Shaping a nanobody against a cupin domain

Our target is a cupin type-2 domain-containing protein from an unclassified Bacteroidota organism, or possibly one domain of it. The site spans several strands and their adjoining loops.

Here is the target: MKIAGNIFNSSINQNDPSEVFDTLFDGSVKIERILSSGHTTPGGQWYDQPADEWVLLIQGSAKLLFAENEEVTLEAGDYIFIPAHQKHRVSYTSSEPSCIWLAIHGQLKNIFLQK

And here is the starting nanobody: QVQLQESGGGLVMTGGSLRLSCAVSGRTDSVKAAAWFRQAPGKEREFVSGMLFDLGGKYSADSVKDRFTISRDKTKNTVYLQMNSLKPEDTAVYYCAADKGGHKLSGFVPEEMDYWGQGTQVTVSS

Backbone model:
């Protein structure tokens, strides 16, 4: 069995102003690492996605804003499940330290409800 | 090199509907996201709706309150904006824009879009 990678690998070029996305697995679910540093969703924009998302904040701190002014603060180690079509936006991501996210996308309710 | 061509604008009455099209040509495999922006006279260009091609996620602006829906036909390399329940304040030049990078957390701002169309006029009369 081989180690496939290390989520803390920081070979990312700091000169890139964009968020960095790395696909770790792409199959019945998609697993990605997201690197962000101060990136936020502009005011008045809301994200709506067709798949469920389970997301873990590995490093940094962040805030998610859901409809009806529901704000969730994430510290390193926190994880949250975002159902498909739950509108949300990122209202804060830390830059010192920057954020490392692990996200799983798919029909996760079916997987999580298996018995 | 990518080119964007908008079509479908025109005059429509309040409460009506209109569908804008944005044909994407050239190096289309490099495009990862698309968005619609609009600009009324004397105002700054503002975001309307956007779409990430990989995951199919969509951004929507508060100003259109779910009246507008972005979609994509991959086989035609065309992005659409379905505009319903149109109001006079929706009157503007509508621009299609496209991008090579990811914008999942950062949404869509004009300064970060790589390619722009020339715009199509939408006029909503009372």
């Amino acid at each position: 069995m081989k180690i496939a990678g290390n989520i803390f690998n920081s070979s990312i070029n700091q000169n890139d102003p964009s968020e960095v996305f790395d696909t770790l697995f792409d199959g019945s679910v998609k697993i990605e690492r997201i690197l962000s540093s101060g990136h936020t969703t502009p005011g008045g924009q809301w994200y709506d996605q067709p798949a469920d998302e389970w997301v873990l904040l590995i490093q940094g701190s962040a805030k998610l804003l859901f409809a009806e002014n529901e704000e969730v603060t994430l510290e390193a180690g926190d994880y949250i499940f975002i159902p498909a079509h739950q509108k949300h936006r990122v209202s804060y991501t830390s830059s010192e330290p920057s954020c490392i996210w692990l996200a799983i996308h798919g029909q996760l309710k079916n997987i999580f409800l298996q018995k | 090199q990518v080119q964007l061509q908008e079509s479908g604008g025109g005059l429509v009455m309040t409460g009506g509907s209109l569908r804008l099209s944005c044909a994407v040509s050239g190096r289309t495999d490099s495009v990862k996201a698309a968005a619609w922006f609009r600009q009324a006279p004397g105002k700054e260009r503002e975001f309307v709706s956007g779409m990430l091609f990989d995951l199919g996620g969509k951004y929507s602006a508060d100003s259109v309150k779910d009246r507008f829906t972005i979609s994509r036909d991959k086989t035609k390399n065309t992005v659409y904006l379905q505009m319903n329940s149109l109001k006079p304040e929706d009157t503007a030049v509508y621009y299609c824009a496209a991008d090579k990078g990811g914008h999942k957390l950062s949404g869509f701002v004009p300064e970060e879009m790589d390619y722009w169309g020339q715009g199509t006029q939408v006029t909503v009369s009372s």

Every structure and outcome we discuss is a computational prediction, with no experiment behind it. Numbering runs sequentially along each chain, without an antibody scheme. Swaps are always in the binder, and each mutant is built from and compared with the best so far, the working design. Swaps at 52 to 59 lie in CDR2, and those at 101 to 108 in CDR3.

We begin with H to R at position 103, where histidine grazes target E19 and F21. The mutant scores far below the start. It has no reliable placement, and such faint contacts don't explain why.

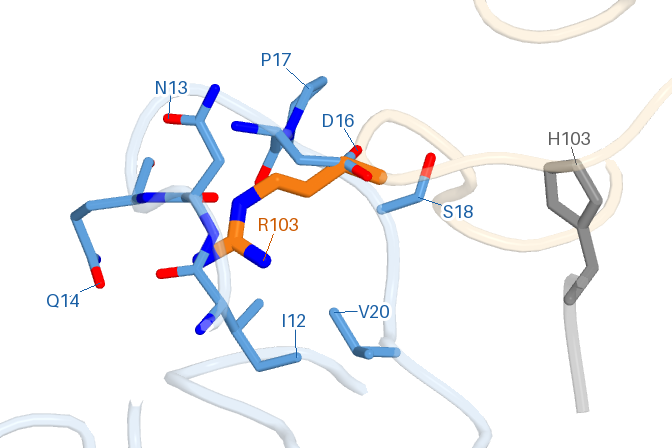
H to R at position 103, overlaid on the earlier pose, with the old side chain gray, the new orange, and target residues including D16 and S18 blue. Dashes in these pictures mark polar contacts in a single prediction; some don't hold up in repeat predictions, and the text doesn't count them.

Next come G to F at position 57, L to P at 105 and G to A at 107. The glycines brush the target, G57 along Y47 to P50 and G107 at P42 and Q45. Leucine nestles against target I34, V90 and W101, its backbone hydrogen-bonding to E19 and T41. Predicted binding is greatly reduced, and no convincing complex forms. Proline's missing backbone NH may contribute.

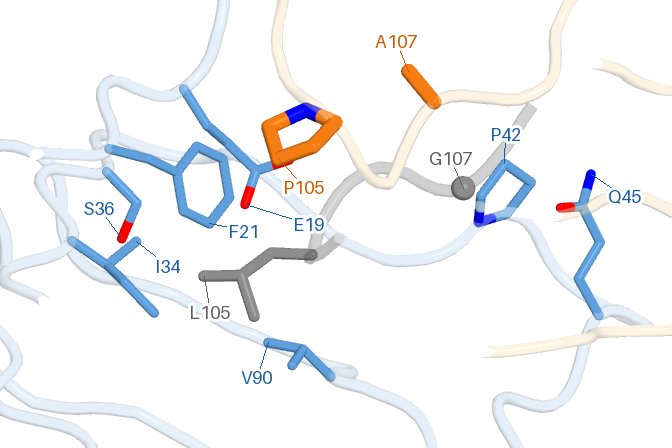
P105 and A107 overlaid near target E19, I34 and P42.

Now take L to I at position 55, which rests against target K30 and H105. This is predicted to diminish binding sharply, leaving the pose uncertain. Branching next to the backbone may suit this loop poorly.

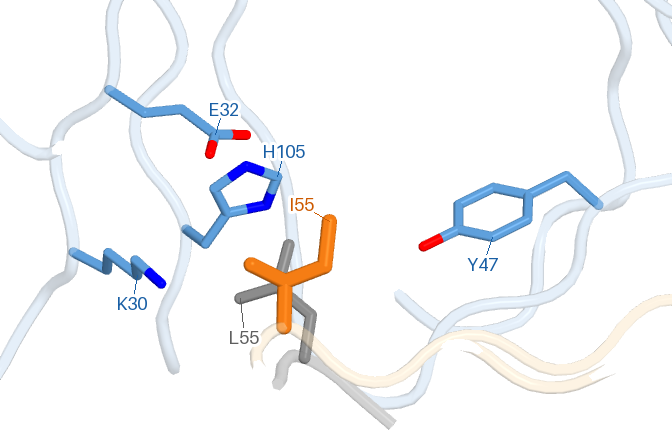
I55 overlaid near target K30 and H105.

We then combine G to S at position 56, G to L at 57 and L to T at 105. Both glycines skim target P50, while leucine occupies the hydrophobic pocket around target V90. By the model, this mutant is far less likely to bind, and it finds no settled pose. Threonine may be too small and polar for the pocket, or position 57 may need glycine.

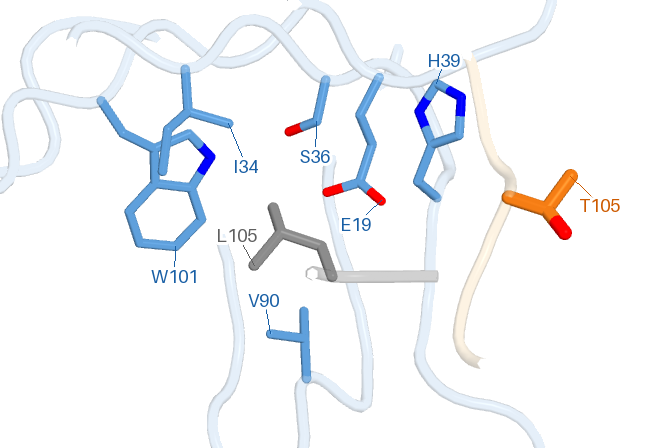
T105 overlaid near target I34, V90 and W101.

Consider L to I at position 52, K to E at 104 and F to S at 108. Leucine leans on target Y47, lysine forms salt bridges with target E32 and E53, and phenylalanine's backbone bonds to target Q45. The mutant scores far below the working design and cannot be placed reliably. Putting an acid among acids is a plausible cause.

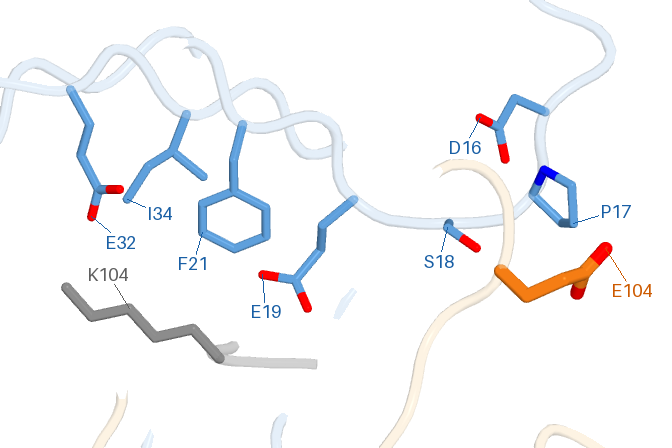
E104 overlaid near target E19, F21 and E32.

Now we try K to T at position 58, G to N at 102 and K to R at 104. K58 pairs backbones with target D48, G102 grazes target E19 and F21, and K104 lies across target F21 and Y47 to reach the acids. Predicted binding is improved, and all three swaps enter the working design.

Threonine adds a hydrogen bond to the backbone of target D48, and asparagine settles against target F21. Arginine keeps the aromatic contacts and the bridge to target E32, though not the links to E53 and H105. Binder V109 also lets go of target P42. The gains presumably outweigh these losses, but we can't credit any one swap.

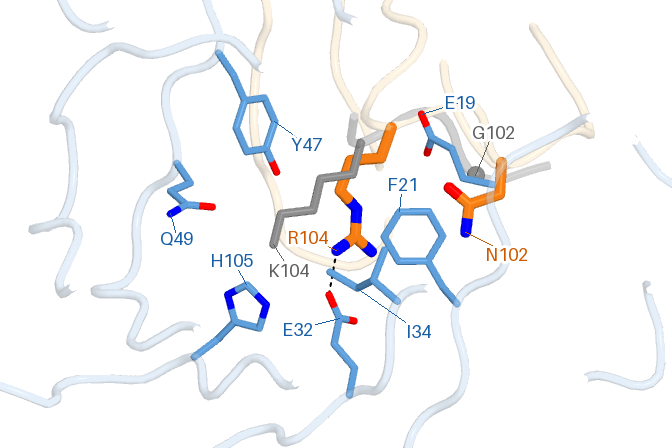
The new R104 and N102 with target F21, E32 and Y47.

What about Y to D at position 59, whose ring lies against target T41, Q45, W46 and Y47? Predicted binding is heavily reduced, with no dependable pose. A short, charged side chain probably cannot cover this partly aromatic surface.

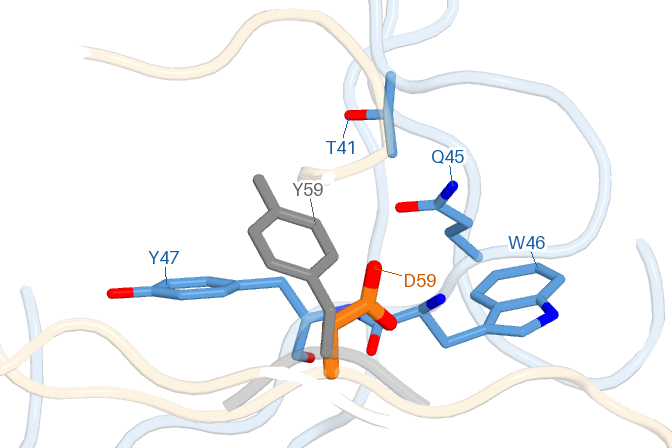
D59 overlaid near target T41, W46 and Y47.

Staying in CDR2, we make L to I at position 52, G to R at 57 and Y to W at 59. All three original residues touch target Y47, the glycine only lightly. This scores far below the working design. The placement is uncertain, so crowding by two larger side chains is only a guess.

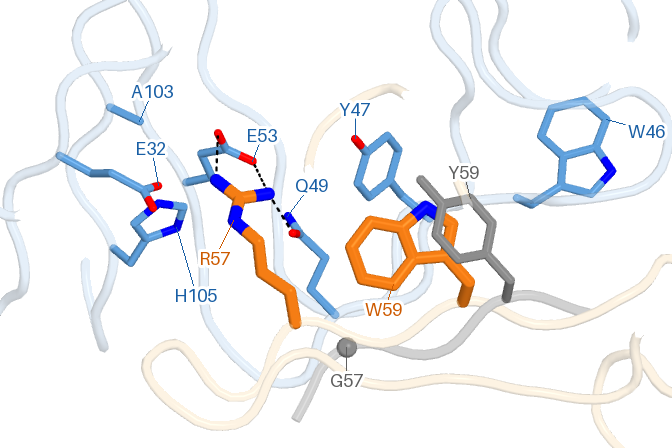
The new R57 and W59 with target E32, W46 and Y47.

Over in CDR3, take H to F at position 103, S to Q at 106 and F to L at 108. Histidine brushes target E19, serine hydrogen-bonds to it through both backbone and side chain, and phenylalanine's backbone holds target Q45. The model finds this mutant much less likely to bind and offers no firm pose. Glutamine may be too long to reproduce serine's bond.

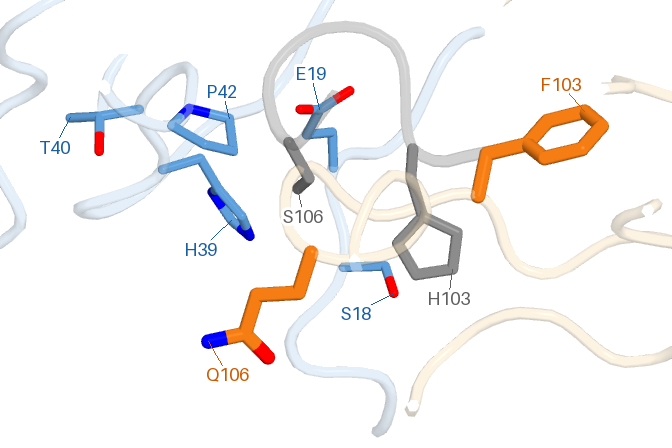
Q106 and F103 overlaid near target E19 and H39.

Next are L to R at position 55, G to R at 56 and N to W at 102. On the target, leucine meets K30 and H105, glycine skims P50, and asparagine rests on F21. Predicted binding is essentially unchanged, so we keep the working design. R55 and W102 make only glancing contact. R56 bonds through its backbone to target Y47 and bridges to target E32, but sits near the like charge of K30, while binder R104 loses its own bridge. Gains and losses seem to cancel.

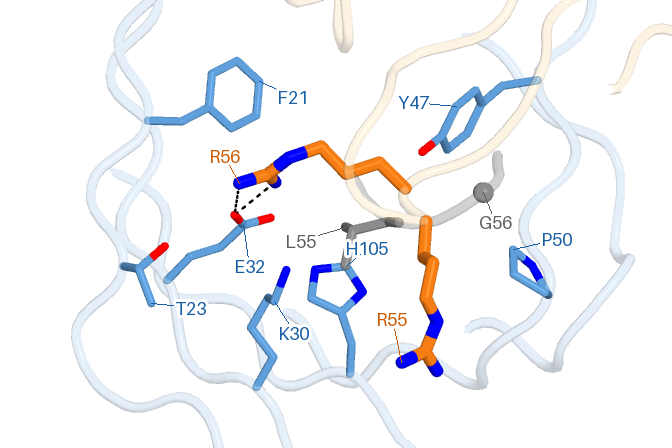
The new R55 and R56 with target K30, E32 and P50.

Now comes G to L at position 107, lightly touching target P42 and Q45. The swap is predicted to diminish binding greatly. Leucine finds no lasting partner, binder Y59 loses target Q45, and binder L105 and S106 each lose a hydrogen bond, to target T41 and E19 respectively. Glycine probably permits the loop shape its neighbours need.

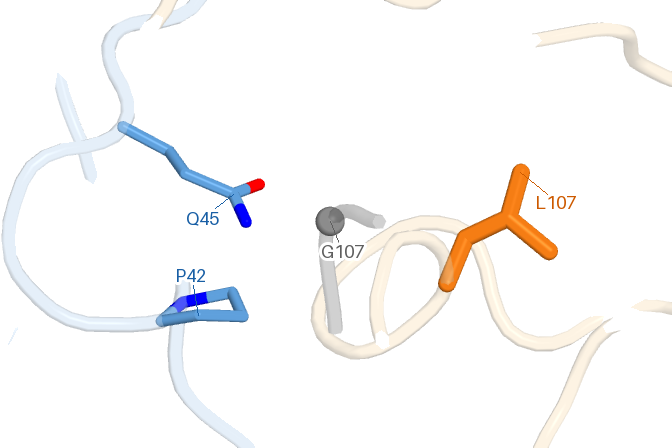
The new L107 with target P42 and Q45.

We turn to G to V at position 57, T to E at 58 and L to N at 105. Glycine grazes target D48, threonine bonds to it, and leucine contacts target E19 and V90. The result scores far below the working design, without a trustworthy pose. An acid beside target D48, an amide in the pocket and the lost glycine could each contribute.

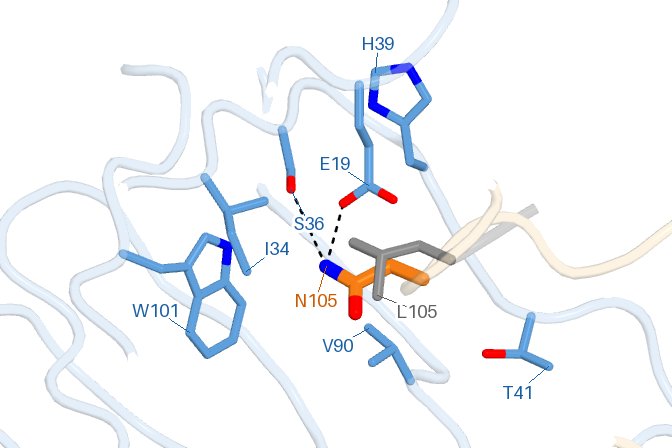
The new N105 with target I34, V90 and W101.

Then we have N to K at position 102, R to G at 104 and S to D at 106. The first two lie against target F21, arginine also pairs with target E32, and serine bonds to target E19. Predicted binding is sharply reduced, and no clear complex emerges. Losing arginine's charge and packing is a likely factor.

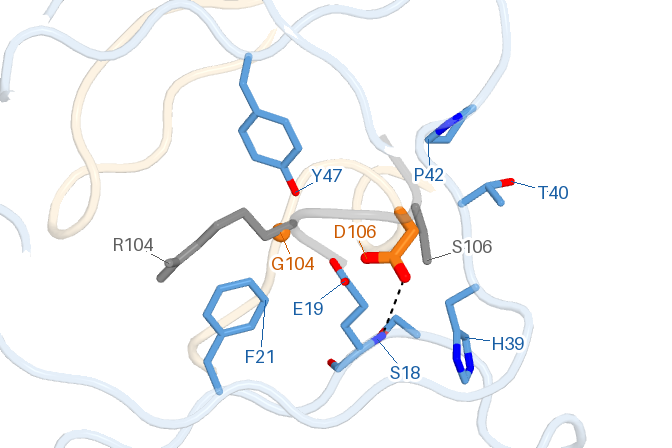
The new D106 and G104 with target E19, F21 and Y47.

Try instead N to Y at position 102, R to Y at 104 and G to W at 107, replacing the same two partners of target F21 and the glycine beside target P42. This mutant is far less likely to bind, by the model. It has no secure placement, perhaps because it both removes a salt bridge and crowds the loop.

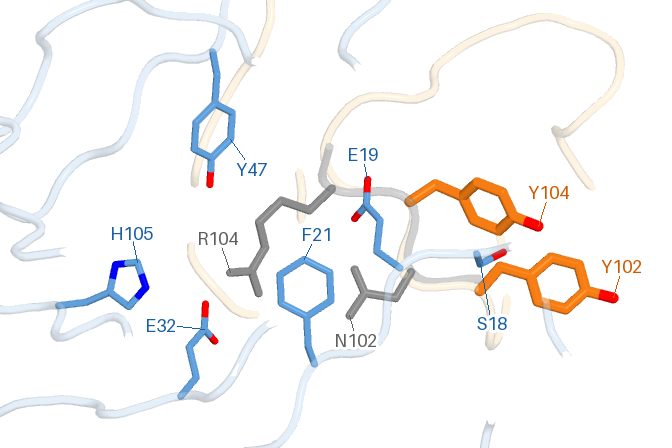
Y104 and Y102 overlaid near target F21, E32 and Y47.

Now take Y to L at position 59, G to V at 101 and L to F at 105. Tyrosine covers the patch around target W46, glycine has no steady partner, and leucine sits in the pocket. Together they are predicted to boost binding, and we carry all three forward.

F105 keeps the backbone bonds and contacts target E19, I34, S36, H39, V90, T93 and W101. L59 retains target W46 and Y47, while V101 merely brushes target S18. A better-filled pocket is the appealing explanation, although that swap isn't tested alone.

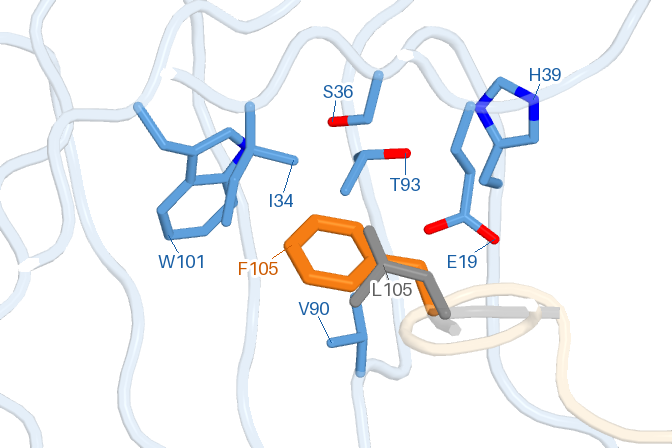
The new F105 with target I34, H39, V90 and W101.

From there we make G to D at position 56, F to M at 105 and S to D at 106, changing the residues at target P50, the pocket and target E19. The mutant scores about level with the working design, which stays. D56 still just skims the target. Methionine keeps the backbone bonds but reaches less of the pocket. D106 gives up a side-chain bond and brings like charge near target E19, yet gains contact with target H39, which may compensate.

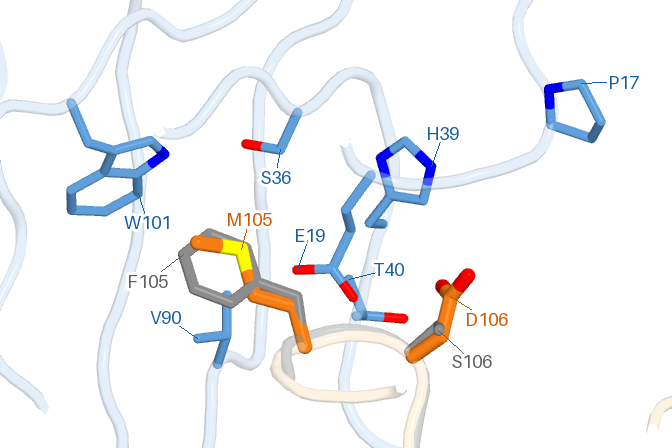
The new M105 and D106 with target E19, H39 and V90.

Consider T to G at position 58, where threonine hydrogen-bonds to target D48. Predicted binding is reduced. The backbone pairing survives but the side-chain bond goes, suggesting that the hydroxyl, or threonine's stiffer backbone, helps.

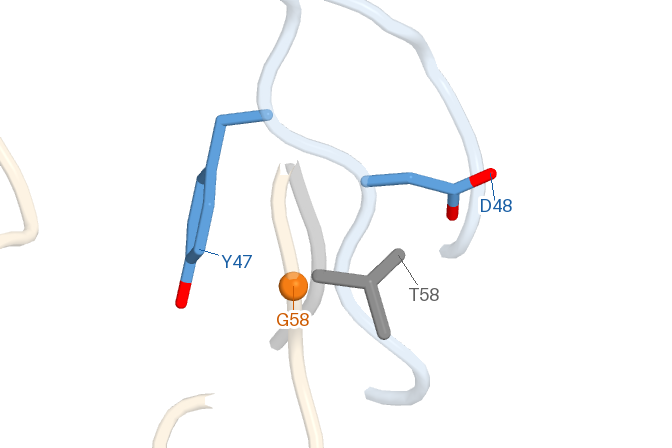
The new G58 with target Y47 and D48.

And what of L to F at position 59, where leucine touches target W46 and Y47? It scores above the working design and is kept. The ring lies against target T41 and Y47, and a flat aromatic face probably fits there better than a branched chain.

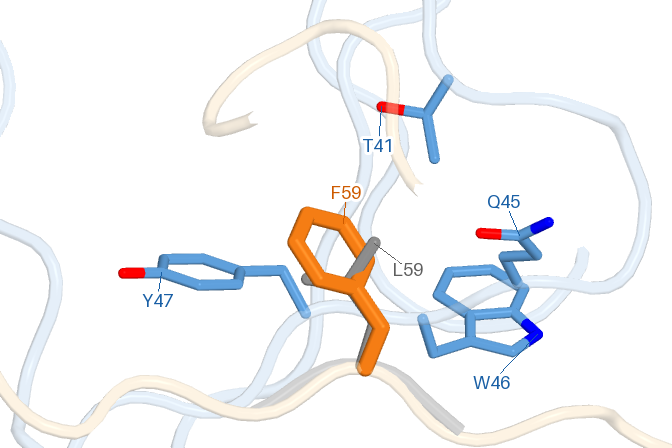
The new F59 with target T41, W46 and Y47.

That gives our best design, carrying T58, F59, V101, N102, R104 and F105. It scores far above the start, with a confidently predicted interface.

Its sequence is: QVQLQESGGGLVMTGGSLRLSCAVSGRTDSVKAAAWFRQAPGKEREFVSGMLFDLGGTFSADSVKDRFTISRDKTKNTVYLQMNSLKPEDTAVYYCAADKVNHRFSGFVPEEMDYWGQGTQVTVSS

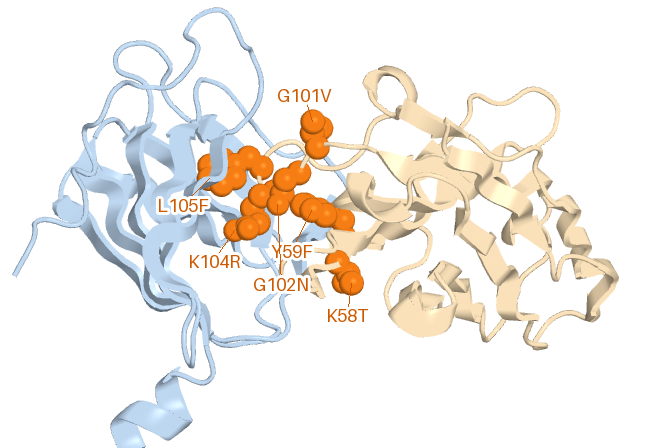
The final complex, with the target pale blue, the binder pale orange and side chains that differ from the start as orange spheres.

So what does this target want? In CDR3, the predictions favor a large hydrophobic residue at 105 for the pocket around target V90 and W101, with its backbone bonded to target E19 and T41. They favor a long, positive side chain at 104, lying across target F21 and Y47 toward E32. In CDR2, they favor threonine at 58 beside target D48, although its side-chain bond is absent from the final model, and phenylalanine at 59. The unchanged framework adds contacts, with binder F47, S60 and D62 along target G44 to W46, and binder D66 bridging to target K87.

The predictions argue against isoleucine at 55, glycine at 58, aspartate at 59 and bulk at 107. More tentatively, since these swaps come only in combinations, they discourage replacing glycine 57, removing the positive charge at 104, or putting proline or a small polar residue at 105.